Scientist: How does an antibody grip a site made mostly of loops, where greasy side chains sit among charges and backbone groups that need hydrogen-bond partners? The target is a DUF2541 domain-containing protein from Vibrionaceae, possibly a single domain of it.

Its sequence is: MRVLLTFFVIALTFSQPAFAKGWEHLAERRVTYKEDTDRVNINWFNRDIHQIRLKSKQGIINMDSITLHFRDGSKQVTNDLGILLKGKTSRAINVPRHQSRNLRRVTFKYKSVGNQKTDIAGITKRGIVEIQAKRR

The starting antibody Fv is: VH: EVQLVESGAEVKKPGSSVKVSCKASGGTFSLYFISWVRQAPGQGLEWMGRILPILGITRYAQKFQGRVTITADESTSTAYMELSSLRSEDTAVYYCARDDEDTPYGSLAYWGQGTTVTVSS VL: QSALTQPASVSGSLGQSVTISCTGTSSYNLDQYQVSWYQQHPGKAPNLMIYDDNRPSGVSNRFSGSKSGNTASLTISGLQAEDEADYYCSSELSSRRLVFGGGTKLTVL

Co-folded model of the target and the binder:
């Protein structure tokens, strides 16, 4: 049993396309049908983040903005991200080269497309969003 | 299986309008973008616009803004593209196309068979 | 004109490999955008071949996509006669408008 788990972990490591493609899981968030702001705190002082993107794992997300917060107090706001359909990823958001190790927080302003009625009818679902990062 | 079936070929006079339909079957119609793409004889592909049926939200290529109207009828799973003030340069094959859930934006996995629109005086 | 630049034509011999390029602009740098590739035979609708570096189900593994900086590439290995077609790249602009490249005619010698 432990040997099979070890092989499965090793096989997952060798077959993890995210590392071959460079994208890593950062966080996952459930999105309500009301617009709200979510946060992901970054405790990666030694990580060299090149890009951030979002992926919808469930539902359709109406994205307003994404804000990168840096340790020096500066911010980077990205607007016009539009609608994120199920299974889709946003365009990559660049982290400036001189700030690659200084990203401390990402905030997201968004909501799920639909409402309680369309949810109950099976037409829409509340969003589940994965936040991904790519290293240099 | 997602299938997109377009309306038949049309011959139009300059100054008139054309409305092409795209009936979808298989999958969920309302939750994916339906795009319209045209191709003039011997020319490349040209994106005209798209609609997300559940929201009725449209986006048009700037070239066609003011002349194109894209609509959707969820009850019949049918999208429409209407192009007004036709001229000979609008002679083309008009395709409807749809995203897939596993592809990026603008990755049109499903295509209609194309509708030939001929504008002649 | 198009924000995506492709060569007008490329050629390759049966069994060899060919690469078709797609280059963005300074303001539309493909490093930030996803790129898709379509094959179109005469009289037929386009067929999605590649999205970024992935293949849709049913597309031969002879087709592969890659991207480096502002240039995306479609590589077709083991060229076959039926690969002779027009090839288009596409990407969504920041204004959420889809753009196609001008297309590349592939001739198989």
């Amino acid at each position: 049993m432990r040997v099979l788990l070890t092989f499965f972990v090793i096989a997952l490591t060798f077959s993890q396309p995210a590392f071959a493609k460079g994208w890593e899981h950062l966080a996952e968030r459930r999105v309500t049908y009301k617009e709200d702001t979510d946060r992901v705190n970054i405790n990666w002082f030694n990580r060299d983040i090149h890009q951030i993107r979002l992926k919808s794992k469930q539902g359709i997300i109406n994205m307003d903005s994404i804000t990168l917060h840096f340790r020096d107090g500066s911010k980077q706001v990205t607007n016009d991200l539009g609608i994120l359909l199920k299974g889709k990823t946003s365009r990559a958001i660049n982290v400036p080269r001189h700030q690659s190790r200084n990203l401390r927080r990402v905030t997201f302003k968004y909501k799920s497309v639909g409402n309680q009625k369309t949810d109950i009818a099976g037409i829409t679902k509340r969003g589940i969003v994965e936040i991904q990062a790519k290293r240099r | 299986e997602v299938q997109l079936v377009e309306s038949g070929a049309e011959v139009k006079k300059p100054g008139s309008s054309v409305k092409v339909s795209c009936k979808a079957s298989g999958g969920t119609f309302s939750l994916y973008f339906i795009s319209w793409v045209r191709q003039a004889p011997g020319q490349g592909l040209e994106w005209m616009g798209r609609i997300l049926p559940i929201l009725g939200i449209t986006r048009y290529a700037q070239k066609f803004q003011g002349r194109v109207t894209i609509t959707a009828d969820e009850s019949t799973s049918t999208a429409y593209m209407e192009l007004s003030s036709l001229r000979s340069e609008d002679t083309a094959v008009y395709y409807c196309a749809r995203d897939d859930e596993d592809t990026p934006y603008g990755s049109l996995a499903y295509w209609g068979q194309g509708t030939t629109v001929t504008v002649s005086s | 004109q198009s924000a995506l630049t492709q060569p007008a034509s490329v050629s390759g011999s049966l069994g060899q490999s060919v690469t078709i390029s797609c280059t963005g602009t300074s303001s539309y740098n493909l490093d930030q955008y996803q790129v898709s590739w379509y094959q179109q035979h005469p009289g037929k609708a386009p067929n999605l071949m590649i999205y970024d570096d992935n293949r849709p189900s049913g597309v031969s593994n002879r087709f592969s996509g890659s991207k480096s900086g502002n240039t995306a590439s479609l590589t077709i290995s083991g060229l076959q006669a039926e690969d002779e077609a027009d090839y288009y790249c596409s990407s969504e602009l920041s204004s959420r408008r889809l753009v196609f490249g001008g297309g590349t005619k592939l001739t198989v010698l």

Colleague: Every structure and outcome here is computed, and none rests on a measurement. H: and L: mark the heavy and light chains, target residues have no prefix, and numbering is sequential along each chain.

At the start, H:L31, H:F33, H:L52 and H:L55 cover hydrophobic residues among I60, I83, L85 and V113, while CDR-H3 meets the stretch from I83 to K88. The light chain makes largely polar contacts, including hydrogen bonds to Q51, T89 and A92 and salt bridges to K21 and D80. Each variant is built from the incumbent, the best design so far, and compared with it.

Scientist: What happens with H:P104K in CDR-H3 and L:Q32F in CDR-L1?

Colleague: The pair is predicted to be strongly deleterious. L:Q32 hydrogen-bonds to the A92 backbone through both its backbone and side chain, and rests against N94, whereas H:P104 only grazes K88. Phenylalanine cannot supply that side-chain bond, and losing proline may loosen CDR-H3. With no reliable pose for the variant, either could be responsible.

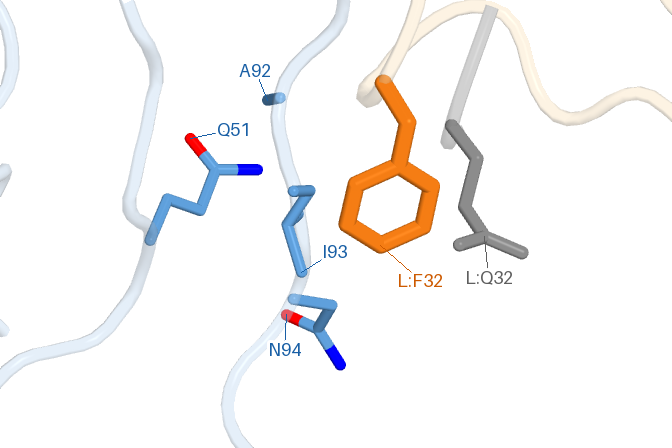
L:Q32F beside Q51, A92, I93 and N94, with the old side chain gray, the new one orange and target residues blue. Throughout, dashed lines are the polar contacts of just the one model drawn; the description keeps to bonds found in a majority of the models.

Scientist: And H:L52P in CDR-H2, with L:Q32Y?

Colleague: That is computed to be highly unfavorable, and the binder's placement becomes uncertain. H:L52 lies against L85, so proline may sacrifice packing while constraining the backbone. Tyrosine can hydrogen-bond, but probably not with the geometry of the glutamine amide.

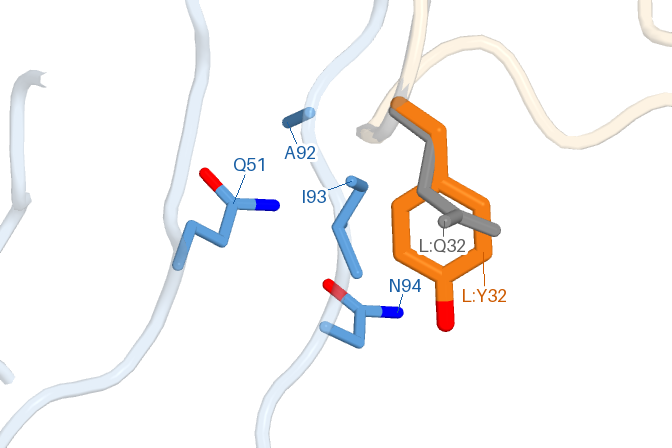
L:Q32Y near Q51, A92, I93 and N94, with the variant laid onto the earlier pose.

Scientist: What about L:Q32G with L:N54K in CDR-L2?

Colleague: These swaps are predicted to impair binding severely, leaving no trustworthy pose. Glycine removes the side chain that meets A92 and N94 and adds flexibility. L:N54 only brushes K21, but a lysine there could bring like charges together.

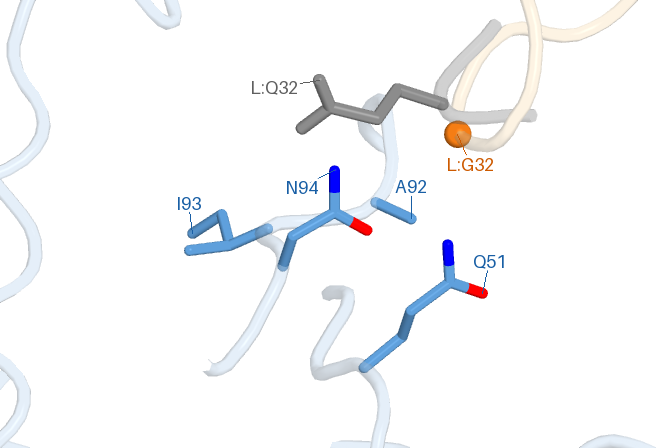
L:Q32G with target residues Q51, A92, I93 and N94.

Scientist: How does H:L52N fare with L:D53A?

Colleague: It is computed to be very unfavorable. Asparagine puts a polar amide where leucine meets the hydrophobic L85, and alanine removes the CDR-L2 carboxylate that pairs with K21. Both are plausible costs, though the modelled complex is too uncertain to show either.

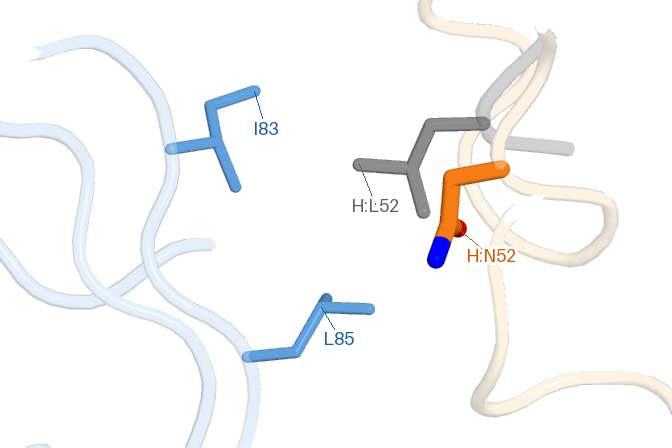
H:L52N beside target residues I83 and L85.

Scientist: Suppose L:Q32F comes with H:D99E in CDR-H3?

Colleague: The combination is predicted to be strongly deleterious, with no dependable pose. H:D99 sits against K88, and glutamate keeps its charge while adding length. Because that swap is fairly mild, suspicion falls on losing the L:Q32 amide, but the variant does not isolate it.

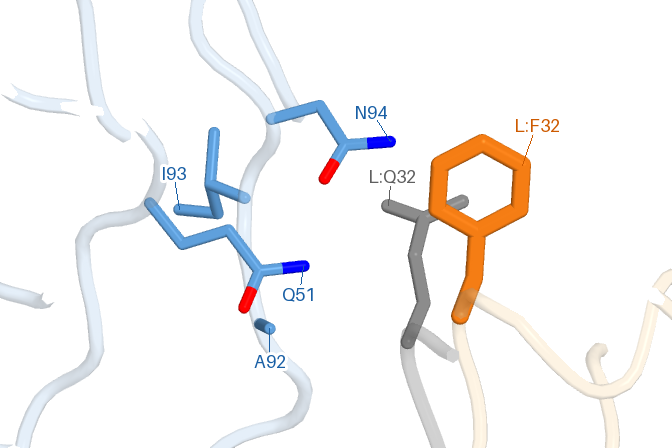
L:Q32F shown against Q51, A92, I93 and N94.

Scientist: What of H:L31I in CDR-H1 and L:S94N in CDR-L3?

Colleague: Together they are predicted to be neutral, so the starting design remains the incumbent. Isoleucine covers I60 as leucine does, and asparagine, like serine, only skims D80 and R91. The chemistry at the interface seems little changed.

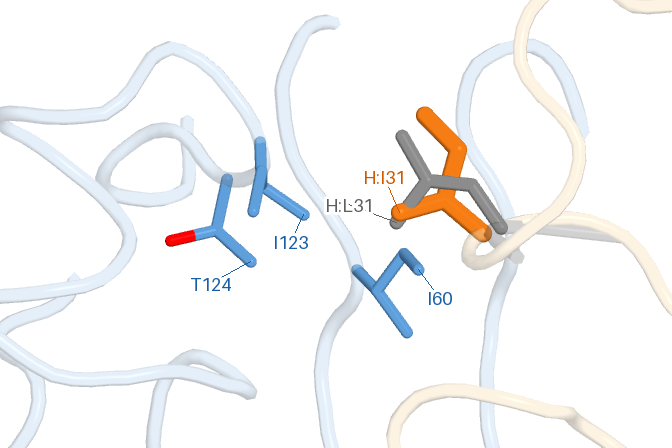
H:L31I with target residues I60, I123 and T124.

Scientist: And tryptophans in CDR-H1 and CDR-H3, H:Y32W and H:Y105W?

Colleague: This variant is also predicted to be neutral and is not kept. H:W32 settles against L85, which the tyrosine hardly reaches. H:W105 still contacts I83 and L84, but gives up the tyrosine's hydrogen bonds to the backbone of I83, L84 and L85, along with its packing against L85 and K88. Gains may offset losses, or those contacts may matter little.

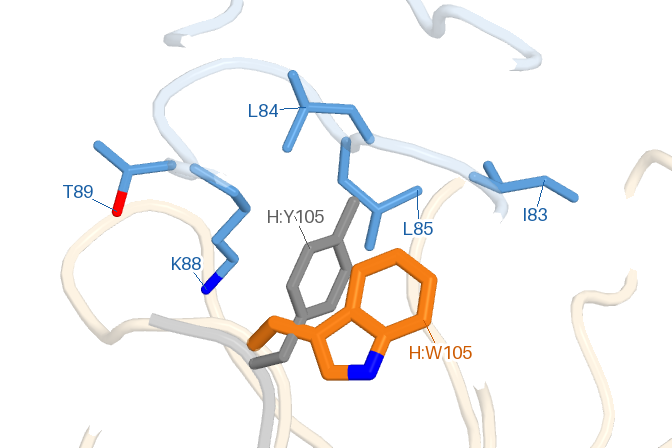
H:Y105W among I83, L84, L85, K88 and T89.

Scientist: What do H:F33Y and H:I54W do?

Colleague: They are predicted to impair binding greatly, and no clear pose emerges. H:F33 in CDR-H1 lies on I83 and L85, where an added hydroxyl might be buried without a partner. H:I54 in CDR-H2 lightly touches V113, I123 and T124, and tryptophan may be too bulky for that space.

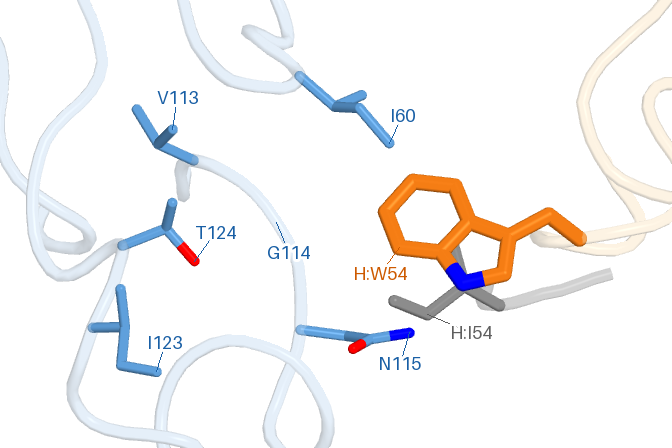
H:I54W near I60, V113, G114, N115, I123 and T124.

Scientist: How about H:I57V in CDR-H2 with H:A109D in CDR-H3?

Colleague: That pair is predicted to be beneficial, and both swaps enter the new incumbent. H:I57 has no steady target contact and valine only grazes I83, while neither H:A109 nor its replacement holds on to the target. Elsewhere, L:R96 gains packing against L81. These contacts do not really explain the gain, though a shift in loop position might.

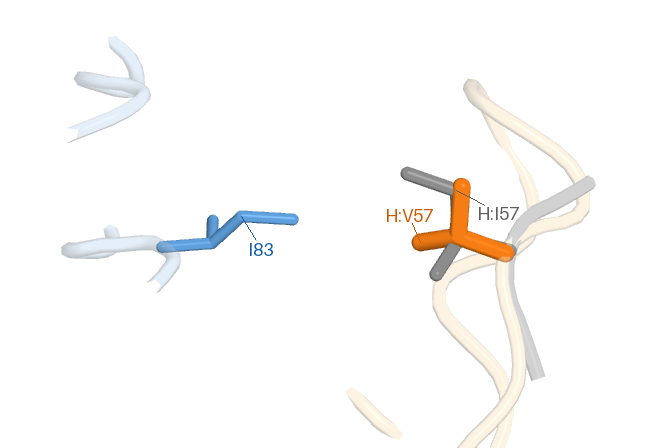
H:I57V beside target residue I83.

Scientist: On that background, what comes of H:L52V and H:Y105V?

Colleague: The result is computed to be highly unfavorable, without a credible pose. In this incumbent H:L52 contacts both I83 and L85, and valine may be too short to do so. H:Y105 now only brushes K88 and T89, so any cost of losing its ring might lie in the shape of CDR-H3.

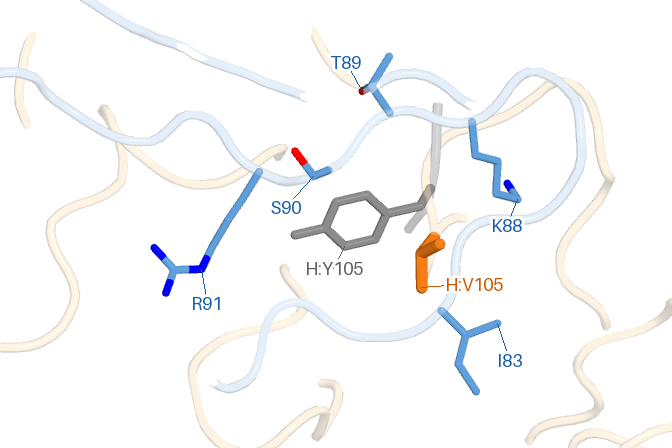
H:Y105V with I83, K88, T89, S90 and R91.

Scientist: And H:L52N with L:S94R?

Colleague: These are predicted to be strongly deleterious, leaving the arrangement of the complex in doubt. Asparagine again offers a polar group to I83 and L85. L:S94 scarcely reaches D80, and although arginine could in principle pair with that carboxylate, it could also crowd CDR-L3.

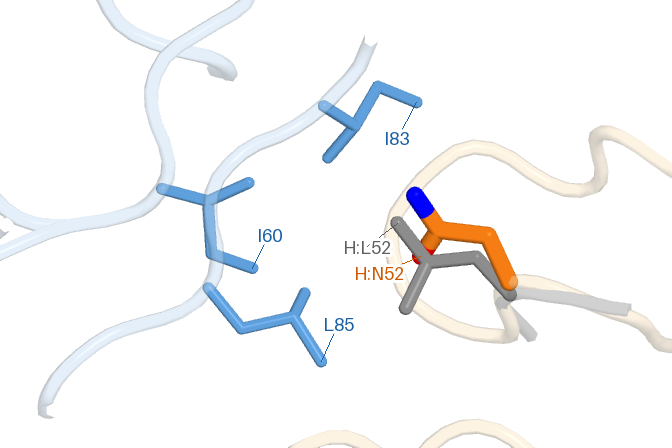
H:L52N near I60, I83 and L85, with the variant laid onto the earlier pose.

Scientist: What about H:E101D in CDR-H3 and L:R96N in CDR-L3?

Colleague: They are predicted to improve binding greatly, and both are carried forward. L:R96 lies along D80, L81 and G82, whereas asparagine sits against G82 and I83 and hydrogen-bonds to the I83 backbone. L:S94 now packs against D80, L:S95 gains a backbone-to-backbone bond with D80, and L:Q32 adds a hydrogen bond to N94.

The smaller amide may let CDR-L3 settle closer to the target's main chain. However, H:E101D also removes glancing contacts with K86, G87 and K88, leaving nothing steady there, and the credit cannot be divided between the swaps.

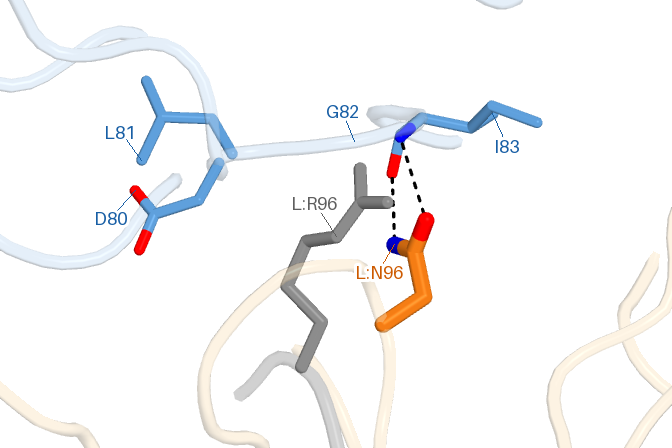
L:R96N alongside D80, L81, G82 and I83.

Scientist: From there, what happens with H:L55V and L:N96F?

Colleague: This variant is computed to be very unfavorable and cannot be placed with confidence. Phenylalanine might seem to suit I83, but it is bulkier than asparagine and cannot make its bond to the backbone. In CDR-H2, shortening H:L55 may weaken the contact with V113.

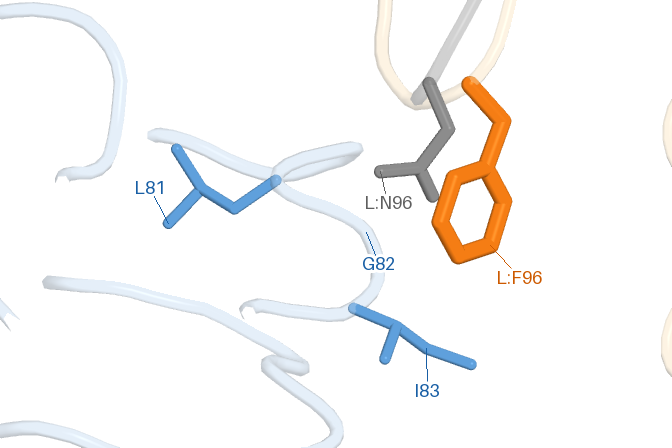
L:N96F beside L81, G82 and I83.

Scientist: How do H:D99T and L:Q32N fare?

Colleague: They are predicted to be strongly deleterious. L:N32 keeps the backbone-to-backbone bond with A92 and a hydrogen bond to N94, but loses the side-chain bond to A92 and the packing against N94, perhaps for lack of reach. The L:S95 bond to D80 also goes, as does L:N96 packing against G82 and I83. H:D99 skims L85 and K88, and threonine skims only L85, so that swap may contribute too.

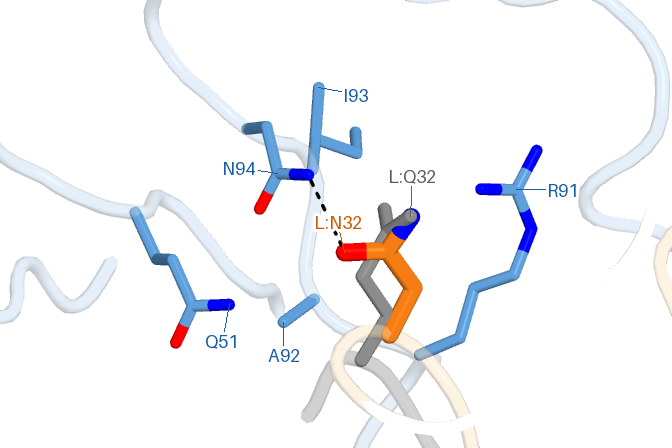
L:Q32N with Q51, R91, A92, I93 and N94.

Scientist: What if H:Y32R and L:Q32D introduce charges?

Colleague: The pair is predicted to impair binding severely. L:D32 leaves A92 and N94 for other partners, packing and hydrogen-bonding with W23, bonding through its backbone to R53 and forming a salt bridge with K134. H:R32 grazes L85, as the tyrosine does, plus K86 and K88. H:D99 gains a salt bridge to K88, while L:S94 loses its packing against D80. The binder appears to shift, and the new charge pairs do not seem to repay what is lost.

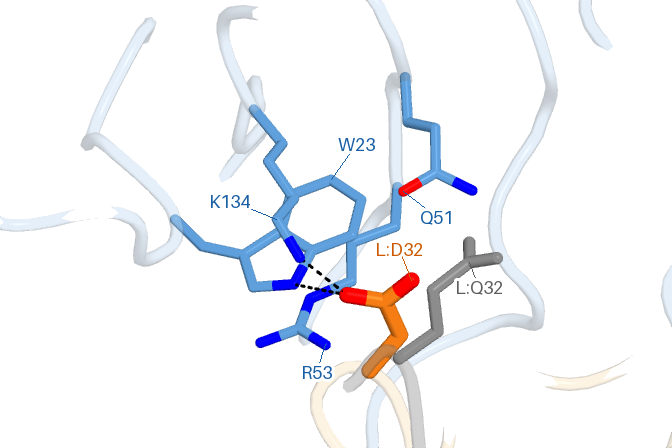
L:Q32D near W23, Q51, R53 and K134, with the old binder laid onto the new pose.

Scientist: And H:Y32L with H:F33L?

Colleague: That is computed to be highly unfavorable, with no reliable pose. H:Y32 hardly meets L85, but H:F33 covers both I83 and L85. Leucine keeps the hydrophobic character, so the size and shape of one or both rings may matter, for packing or for supporting CDR-H1.

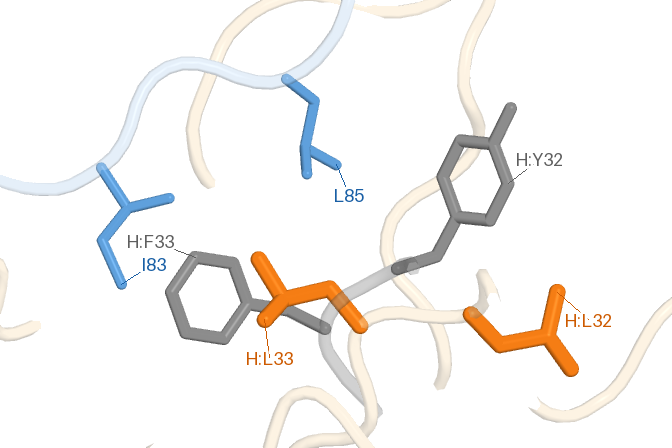
H:F33L and H:Y32L beside I83 and L85.

Scientist: Which design is best overall?

Colleague: The incumbent carrying H:I57V, H:E101D, H:A109D and L:R96N. These swaps are together predicted to improve binding greatly over the start, and the interface is modelled with confidence.

Its sequence is: VH: EVQLVESGAEVKKPGSSVKVSCKASGGTFSLYFISWVRQAPGQGLEWMGRILPILGVTRYAQKFQGRVTITADESTSTAYMELSSLRSEDTAVYYCARDDDDTPYGSLDYWGQGTTVTVSS VL: QSALTQPASVSGSLGQSVTISCTGTSSYNLDQYQVSWYQQHPGKAPNLMIYDDNRPSGVSNRFSGSKSGNTASLTISGLQAEDEADYYCSSELSSNRLVFGGGTKLTVL

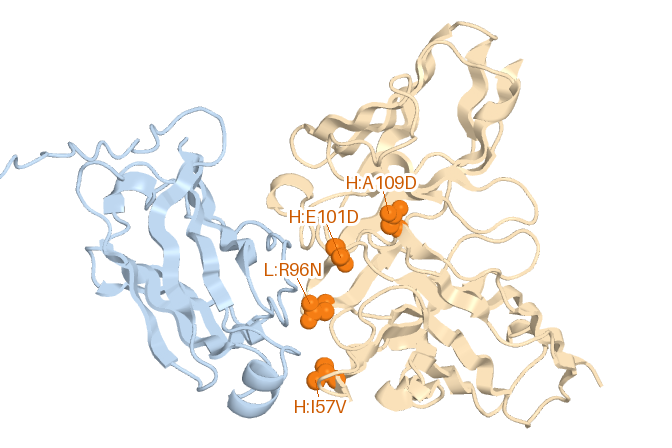
The whole final complex, with the target pale blue, the binder pale orange and side chains that differ from the start as orange spheres.

Scientist: So what does this target want from a binder?

Colleague: The swaps come in pairs, so preferences at single positions are inferences. On the heavy chain, the predictions favor closely fitted hydrophobic side chains: H:F33 and H:L52 over I83 and L85, H:L55 against V113, and leucine or isoleucine at H:31 against I60. H:D100 and H:T103 hydrogen-bond to K88. On the light chain, L:D31 meets Q51 and L:Y33 meets R91, and the predictions favor neutral amides that reach the target's backbone: glutamine at L:32 for A92 and asparagine at L:96 for I83, with L:S94 and L:S95 next to D80.

They disfavor variants that shorten the CDR-H2 leucines, put a polar residue or proline at H:52, alter the H:F33 ring, or trade either amide for an aromatic. Even variants with asparagine or aspartate at L:32 fare poorly. Snug hydrophobic packing and well-placed bonds to the target's backbone are expected to serve better here than extra bulk or added salt bridges.